Interviewer: The target is an HPF/RaiA family ribosome-associated protein from a Pseudobdellovibrionaceae bacterium.

Its sequence is: MVKVIFKNLEKSEMVSEIVQEKVSHVLAKFPELEGANATVSVEMENSPIHAGKDDFRVKLVVTNRRFKPLVLQKEGPNLYQAAAILSDRLFEVLHRSLEKKRDQRRHSQRRWQTVLPQVG

The starting minibinder is: SNEAKKEFMRRFAKEARENPRAWDDFVAAAADYKSKEVLEEARSLVEEVLEEAGEDELLEKALKRLDELIRQQ

Backbone model:
């Protein structure tokens, strides 16, 4: 379930649908996260440092009973692009983290299998 | 499908009429579909609103961007 919250911005059904689709599409690629909840907060950044470039911020929190919360934040010149940047980063983080675990399990499993046939 | 994407853009334009900041997101979404057919629908929606308004700098910018994207297809 992906929930979208608007902070200091007029709610937008269209932006909500865009964010929900982009985030859920990425999460669906990782079966390890089945049943995870995601909340994305969307806001306009009113900062002199960011004026005229990345005026919009999206912040994602993904929660699951098995993992510490994953927190990501990205900015963009509009909400669509900020959401796209966020979803790309989410994929990168999950892919790196979960592929590393899968590789470690495969190497560990292969080592045990080799020893067992030789012992038994 | 292109028909589903065009319907999404029609819904988006309806929202953007009430919230002009949404036109930037509208154009960005249309660009990401990478479909001349969808881009042409998006352009028509913007042009319709511009005809009603007469002159509008934001809508004229959106039209120019959509024309560029269509030409690149």
């Amino acid at each position: 379930m992906v929930k979208v919250i608007f902070k200091n911005l007029e709610k937008s059904e269209m932006v909500s649908e865009i964010v929900q689709e982009k985030v859920s599409h990425v999460l669906a690629k990782f079966p390890e996260l089945e049943g995870a909840n995601a909340t994305v907060s969307v806001e306009m950044e009113n900062s002199p440092i960011h004026a005229g470039k990345d005026d919009f911020r999206v912040k994602l929190v993904v929660t699951n009973r098995r993992f510490k919360p994953l927190v990501l934040q990205k900015e963009g010149p509009n909400l669509y692009q900020a959401a796209a940047i966020l979803s790309d980063r989410l994929f990168e983080v999950l892919h790196r983290s979960l592929e590393k675990k899968r590789d470690q399990r495969r190497h560990s499993q292969r080592r045990w299998q080799t020893v067992l046939p030789q012992v038994g | 499908s292109n028909e589903a994407k065009k319907e999404f853009m029609r819904r988006f334009a309806k929202e953007a009429r009430e919230n002009p900041r949404a036109w930037d997101d509208f154009v960005a979404a249309a660009a990401d579909y990478k479909s001349k057919e969808v881009l042409e629908e998006a352009r028509s929606l913007v042009e319709e609103v511009l005809e009603e308004a007469g002159e509008d700098e934001l809508l004229e910018k959106a039209l120019k961007r959509l024309d560029e994207l269509i030409r690149q297809q």

Designer: All structures and binding effects here are predicted by computation, not measured in a laboratory.

Interviewer: What's the verdict on the first round's change to the binder, A29G?

Designer: Unfavourable, with much weaker predicted binding. Ala29, in the binder's second helix, rests against target Tyr80, and with glycine no reliable complex emerges. Losing the methyl group probably removes that contact and loosens the helix.

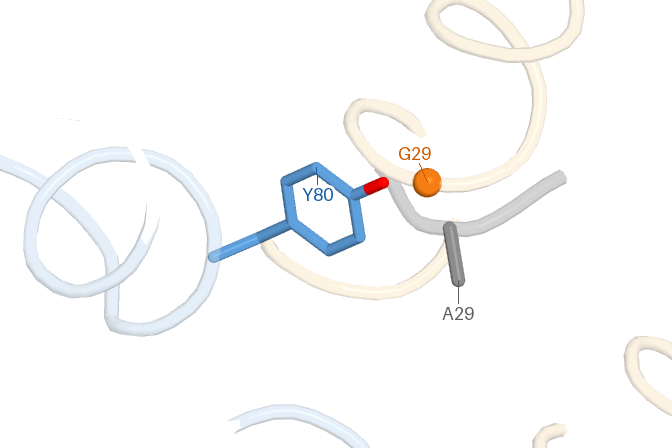
A29G beside target Tyr80, with the old side chain gray, the new one orange and target residues blue. Dashes in these pictures mark polar contacts in a single prediction; the discussion ignores those that don't recur across predictions.

Interviewer: Following N19M/D25S/S44A, how does the binder compare with the best design so far?

Designer: It is predicted to bind worse. Met19, in a binder loop, gains contact with target Glu10 and Ser12. Ser25 keeps the aspartate's hydrogen bonds to the backbone of target Leu79 and Tyr80, but loses its packing against Leu79. Binder position 44 stays off the interface. No single change can be blamed.

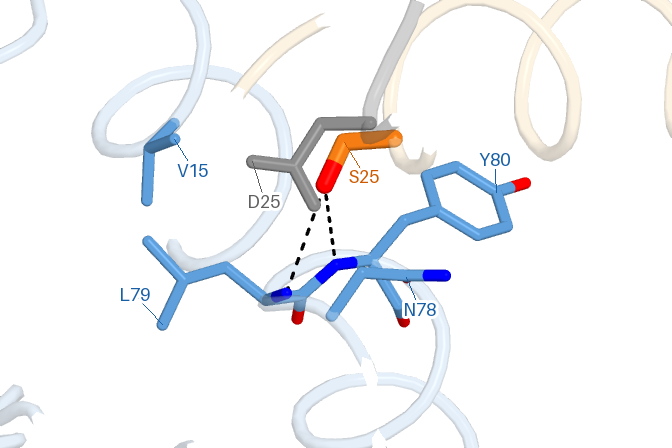
D25S with target Val15, Asn78, Leu79 and Tyr80.

Interviewer: What do you predict for complex formation with N19S?

Designer: It should be about unaffected, so the starting design stays. Asparagine and serine, both small and polar, only graze target Glu10.

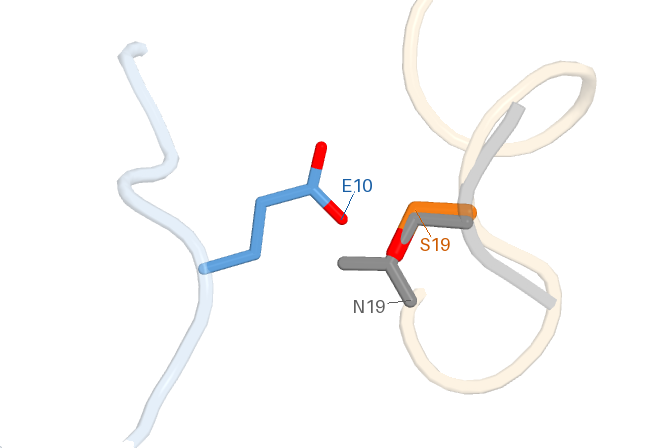
N19S beside target Glu10.

Interviewer: Briefly, R21K and binding?

Designer: Impairs it severely, in the prediction. Binder Arg21 lies against target Met44, whereas the lysine variant cannot be placed with confidence. The charge is unchanged, so arginine's broad, flat end may be what matters.

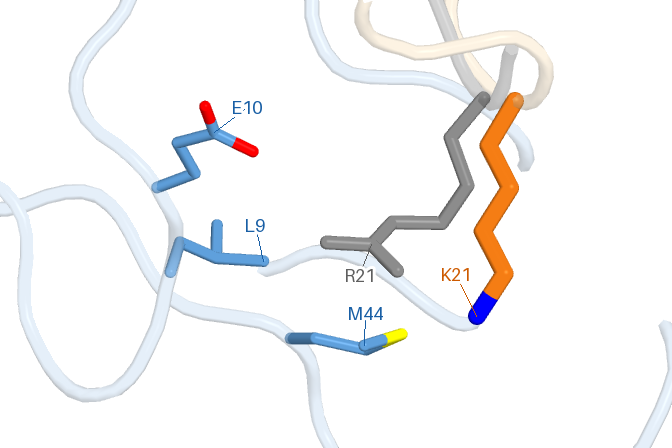
R21K laid onto the earlier design's pose, with target Leu9, Glu10 and Met44.

Interviewer: What's the verdict on F12E/A29G/D32V?

Designer: Unfavourable, with far weaker computed binding and no dependable arrangement. Binder Phe12 normally covers target Met14 and Ile18, a greasy patch ill suited to glutamate. Valine cannot reproduce binder Asp32's salt bridge to target Lys22 or its hydrogen bond to Tyr80. But A29G is damaging alone, so the cost of the other changes is unknown.

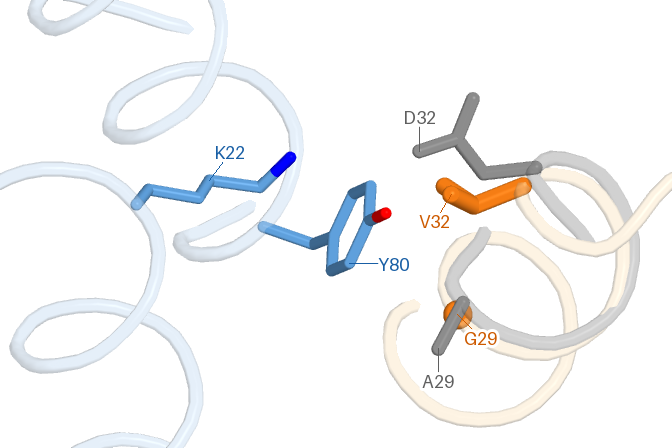
D32V and A29G laid onto the earlier design's pose, with target Lys22 and Tyr80.

Interviewer: After D24P, how does binding compare with the best design so far?

Designer: It is expected to be far worse. Binder Asp24 only brushes target Asn78, so lost contact hardly explains why the variant finds no convincing fit. Proline lacks a backbone amide hydrogen and may distort the second helix.

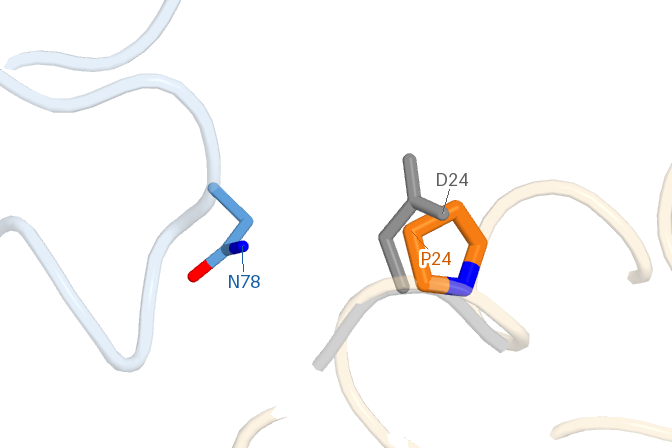
D24P laid onto the earlier design's pose, beside target Asn78.

Interviewer: Predict the effect of R11W/E15Y/N19K on complex formation.

Designer: It is predicted to be strongly disfavoured, with no trustworthy structure. In the binder's first helix, Arg11 forms salt bridges with target Glu13 and Glu17, while Glu15 hydrogen-bonds to target Ser12 and the backbone of Glu13 and Met14. Bulky aromatics probably cannot replace those charged groups, though their effects can't be separated from that of Lys19 in the binder's loop.

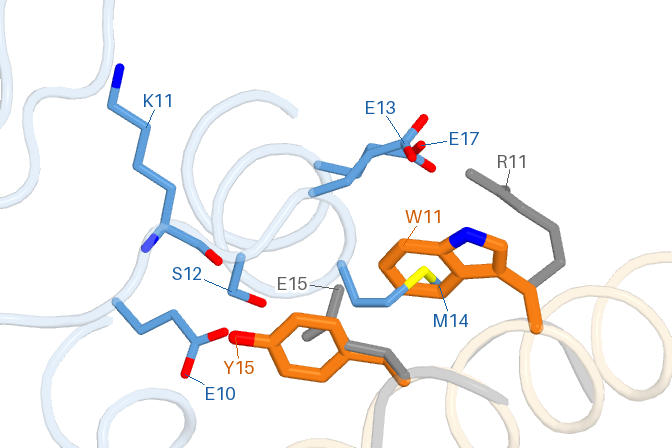
E15Y and R11W laid onto the earlier design's pose, with target Ser12, Glu13, Met14 and Glu17.

Interviewer: In brief, A22L/D24S/D25S and binding?

Designer: Improves it, as modelled, and this becomes the best design so far. Leu22 lightly touches target Ser12, Val15 and Leu79, where alanine has no steady contact. Ser24 skims target Pro77 and Asn78, and Ser25 keeps the hydrogen bonds to the target backbone. Binder Arg21 also gains a salt bridge with target Asp54. The credit belongs to the set, especially as D25S also appears in a losing combination.

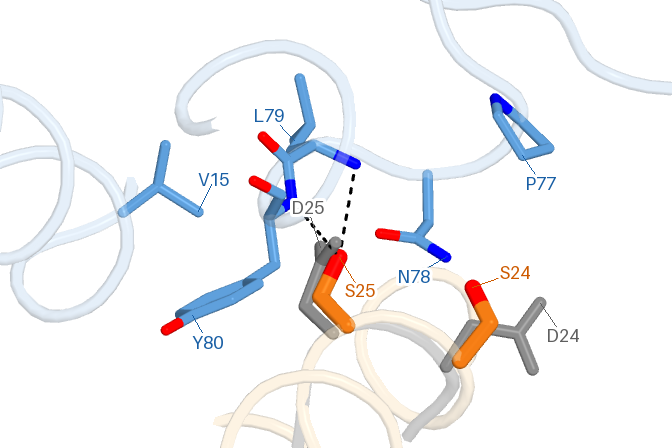
D25S and D24S with target Pro77, Asn78, Leu79 and Tyr80.

Interviewer: On that new background, what's the verdict on A28S?

Designer: Favourable: predicted binding improves, and the change is kept. Serine sits against target Tyr80 as alanine does, but adds hydrogen bonds to target Asn78 and Gln81. Binder Ser24 now bonds to Asn78 too, through both side chain and backbone. A small hydroxyl seems to reach these amides without crowding them.

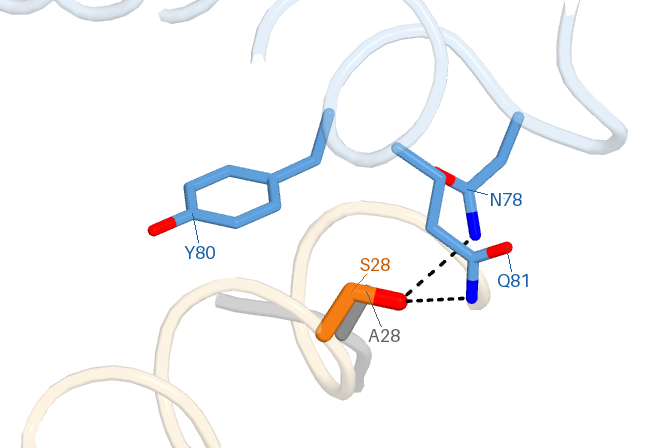
A28S with target Asn78, Tyr80 and Gln81.

Interviewer: Following F8M/R11V/S28W, how does the binder compare with the best design so far?

Designer: It is predicted to bind far worse, and its placement is uncertain. The changes remove binder Phe8's ring from target Met14 and Ile18, the charge behind Arg11's salt bridges, and Ser28's hydroxyl. Any of these losses could contribute, as could tryptophan's bulk.

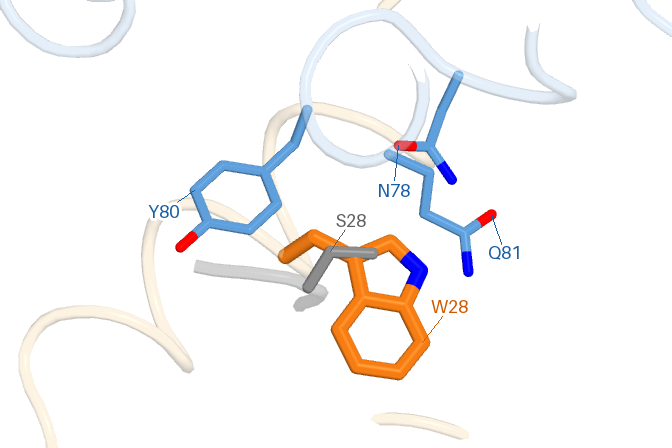
S28W with target Asn78, Tyr80 and Gln81.

Interviewer: What should F8L/R11K/F12L do to complex formation?

Designer: It is predicted to be heavily disfavoured, leaving no reliable complex. Both binder phenylalanines lie against target Met14 and Ile18, and the smaller leucines may cover them poorly. Lysine keeps Arg11's charge but may bridge target Glu13 and Glu17 less well. Each swap looks conservative, and this round doesn't tell their effects apart.

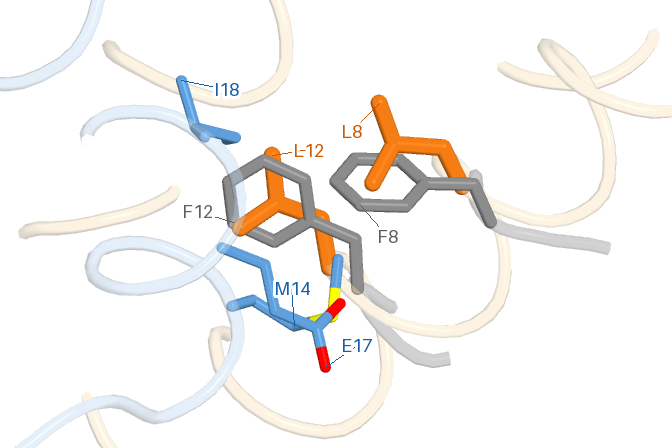
F12L and F8L with target Met14, Glu17 and Ile18.

Interviewer: Briefly, S28P and binding?

Designer: A large predicted loss. Proline still meets target Tyr80 but gives up serine's hydrogen bonds to Asn78 and Gln81. Binder Ser24 also loses its packing and side-chain hydrogen bond with Asn78. Strain in the helix may add to the cost.

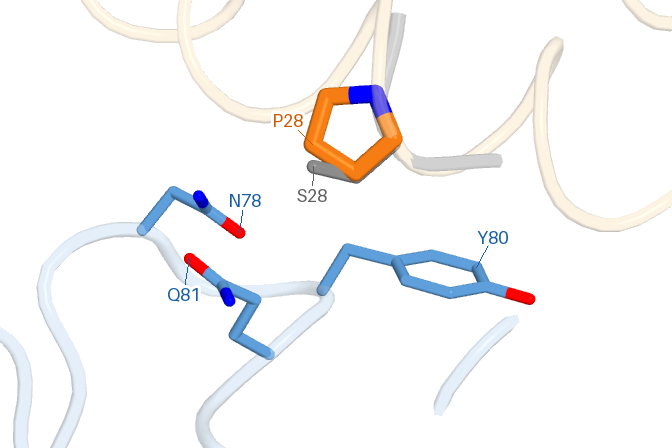
S28P with target Asn78, Tyr80 and Gln81.

Interviewer: And the verdict on S28Y?

Designer: Unfavourable, with much weaker modelled binding. Tyrosine contacts target Tyr80 and Gln81 and still hydrogen-bonds to Gln81, but the bonds from binder positions 24 and 28 to target Asn78 disappear. The large ring probably holds the helix away from that loop residue.

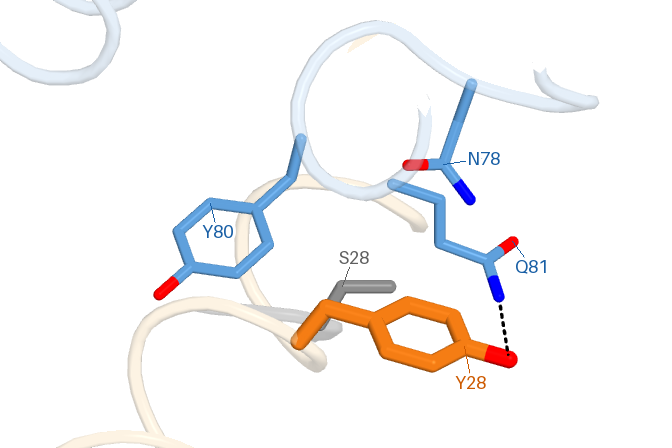
S28Y with target Asn78, Tyr80 and Gln81.

Interviewer: With L22T, how does binding compare with the best design so far?

Designer: It is computed to be worse, so leucine stays. Threonine still grazes target Ser12 and Val15 but no longer reaches Leu79, while binder Asn19 gains contact with target Glu10. Such light contacts explain little, though leucine's longer nonpolar side chain and preference for helices may help.

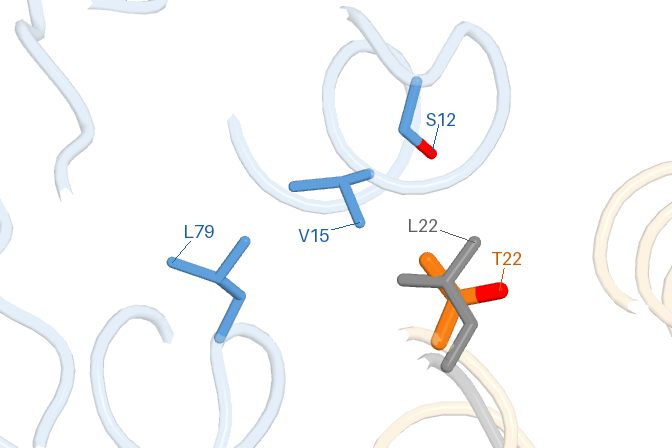
L22T with target Ser12, Val15 and Leu79.

Interviewer: Predict the outcome of R11M for complex formation.

Designer: It is predicted to be strongly disfavoured. Methionine preserves the contact with target Met14 but loses the salt bridges to Glu13 and Glu17. Because this change comes alone, it suggests that pairing with those acids is a major part of arginine's contribution.

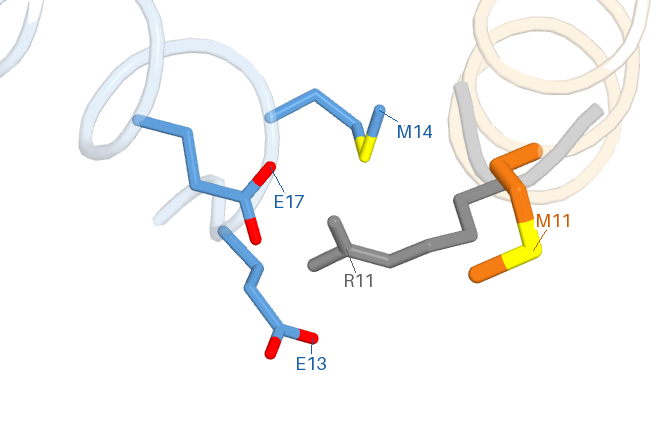
R11M with target Glu13, Met14 and Glu17.

Interviewer: In short, R21Y and binding?

Designer: Improves it, by prediction, and the change is kept. Arginine's contacts with target Met44 and Asp54 give way to a ring resting on target Leu9 and a hydrogen bond to the backbone of Glu10. Binder Asn19 also settles against Glu10, and binder Glu15 against target Glu13, despite their like charges. Given lysine's result, a flat group that can hydrogen-bond seems more useful here than positive charge.

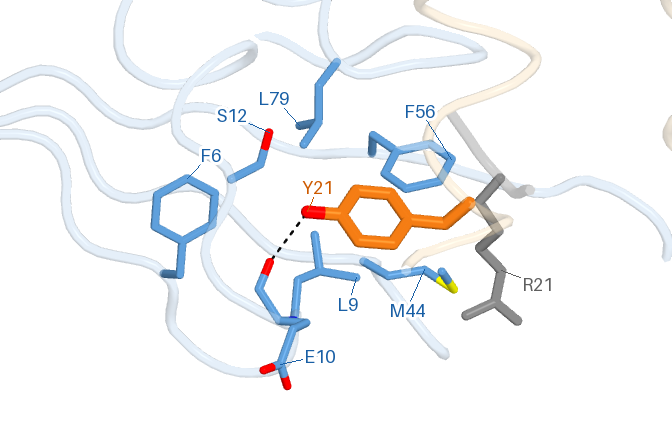
R21Y with target Phe6, Leu9, Glu10, Met44 and Phe56.

Interviewer: Which design is best overall?

Designer: The one carrying R21Y/A22L/D24S/D25S/A28S. It is predicted to bind far better than the start, with a confidently modelled interface.

Its sequence is: SNEAKKEFMRRFAKEARENPYLWSSFVSAAADYKSKEVLEEARSLVEEVLEEAGEDELLEKALKRLDELIRQQ

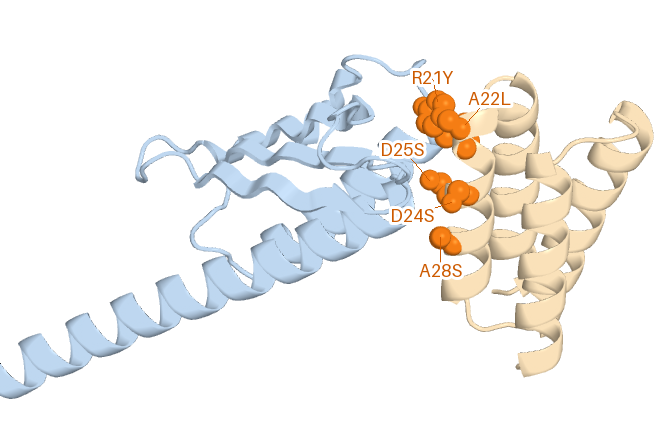
The final complex, with the target pale blue, the binder pale orange and side chains that differ from the start as orange spheres.

Interviewer: What does this target want from a binder?

Designer: On the binder's first helix, the predictions favour arginine at 11, pairing with target Glu13 and Glu17. They also support Phe8 and Phe12 over target Met14 and Ile18, and Glu15 bonding to target Ser12 and the nearby backbone, though those positions are changed only in combinations.

On the second helix, they favour tyrosine at 21 against target Leu9, leucine at 22, and serines at 24, 25 and 28 that hydrogen-bond along target Asn78 to Gln81. Among the serines, the evidence is clearest for 28. Binder Ala29 and Asp32 complete the contact with target Tyr80.

They disfavour removing the charge at binder position 11, lysine at 21, threonine at 22, bulk at 28, and helix-breaking residues, namely proline at 24 or 28 and glycine at 29.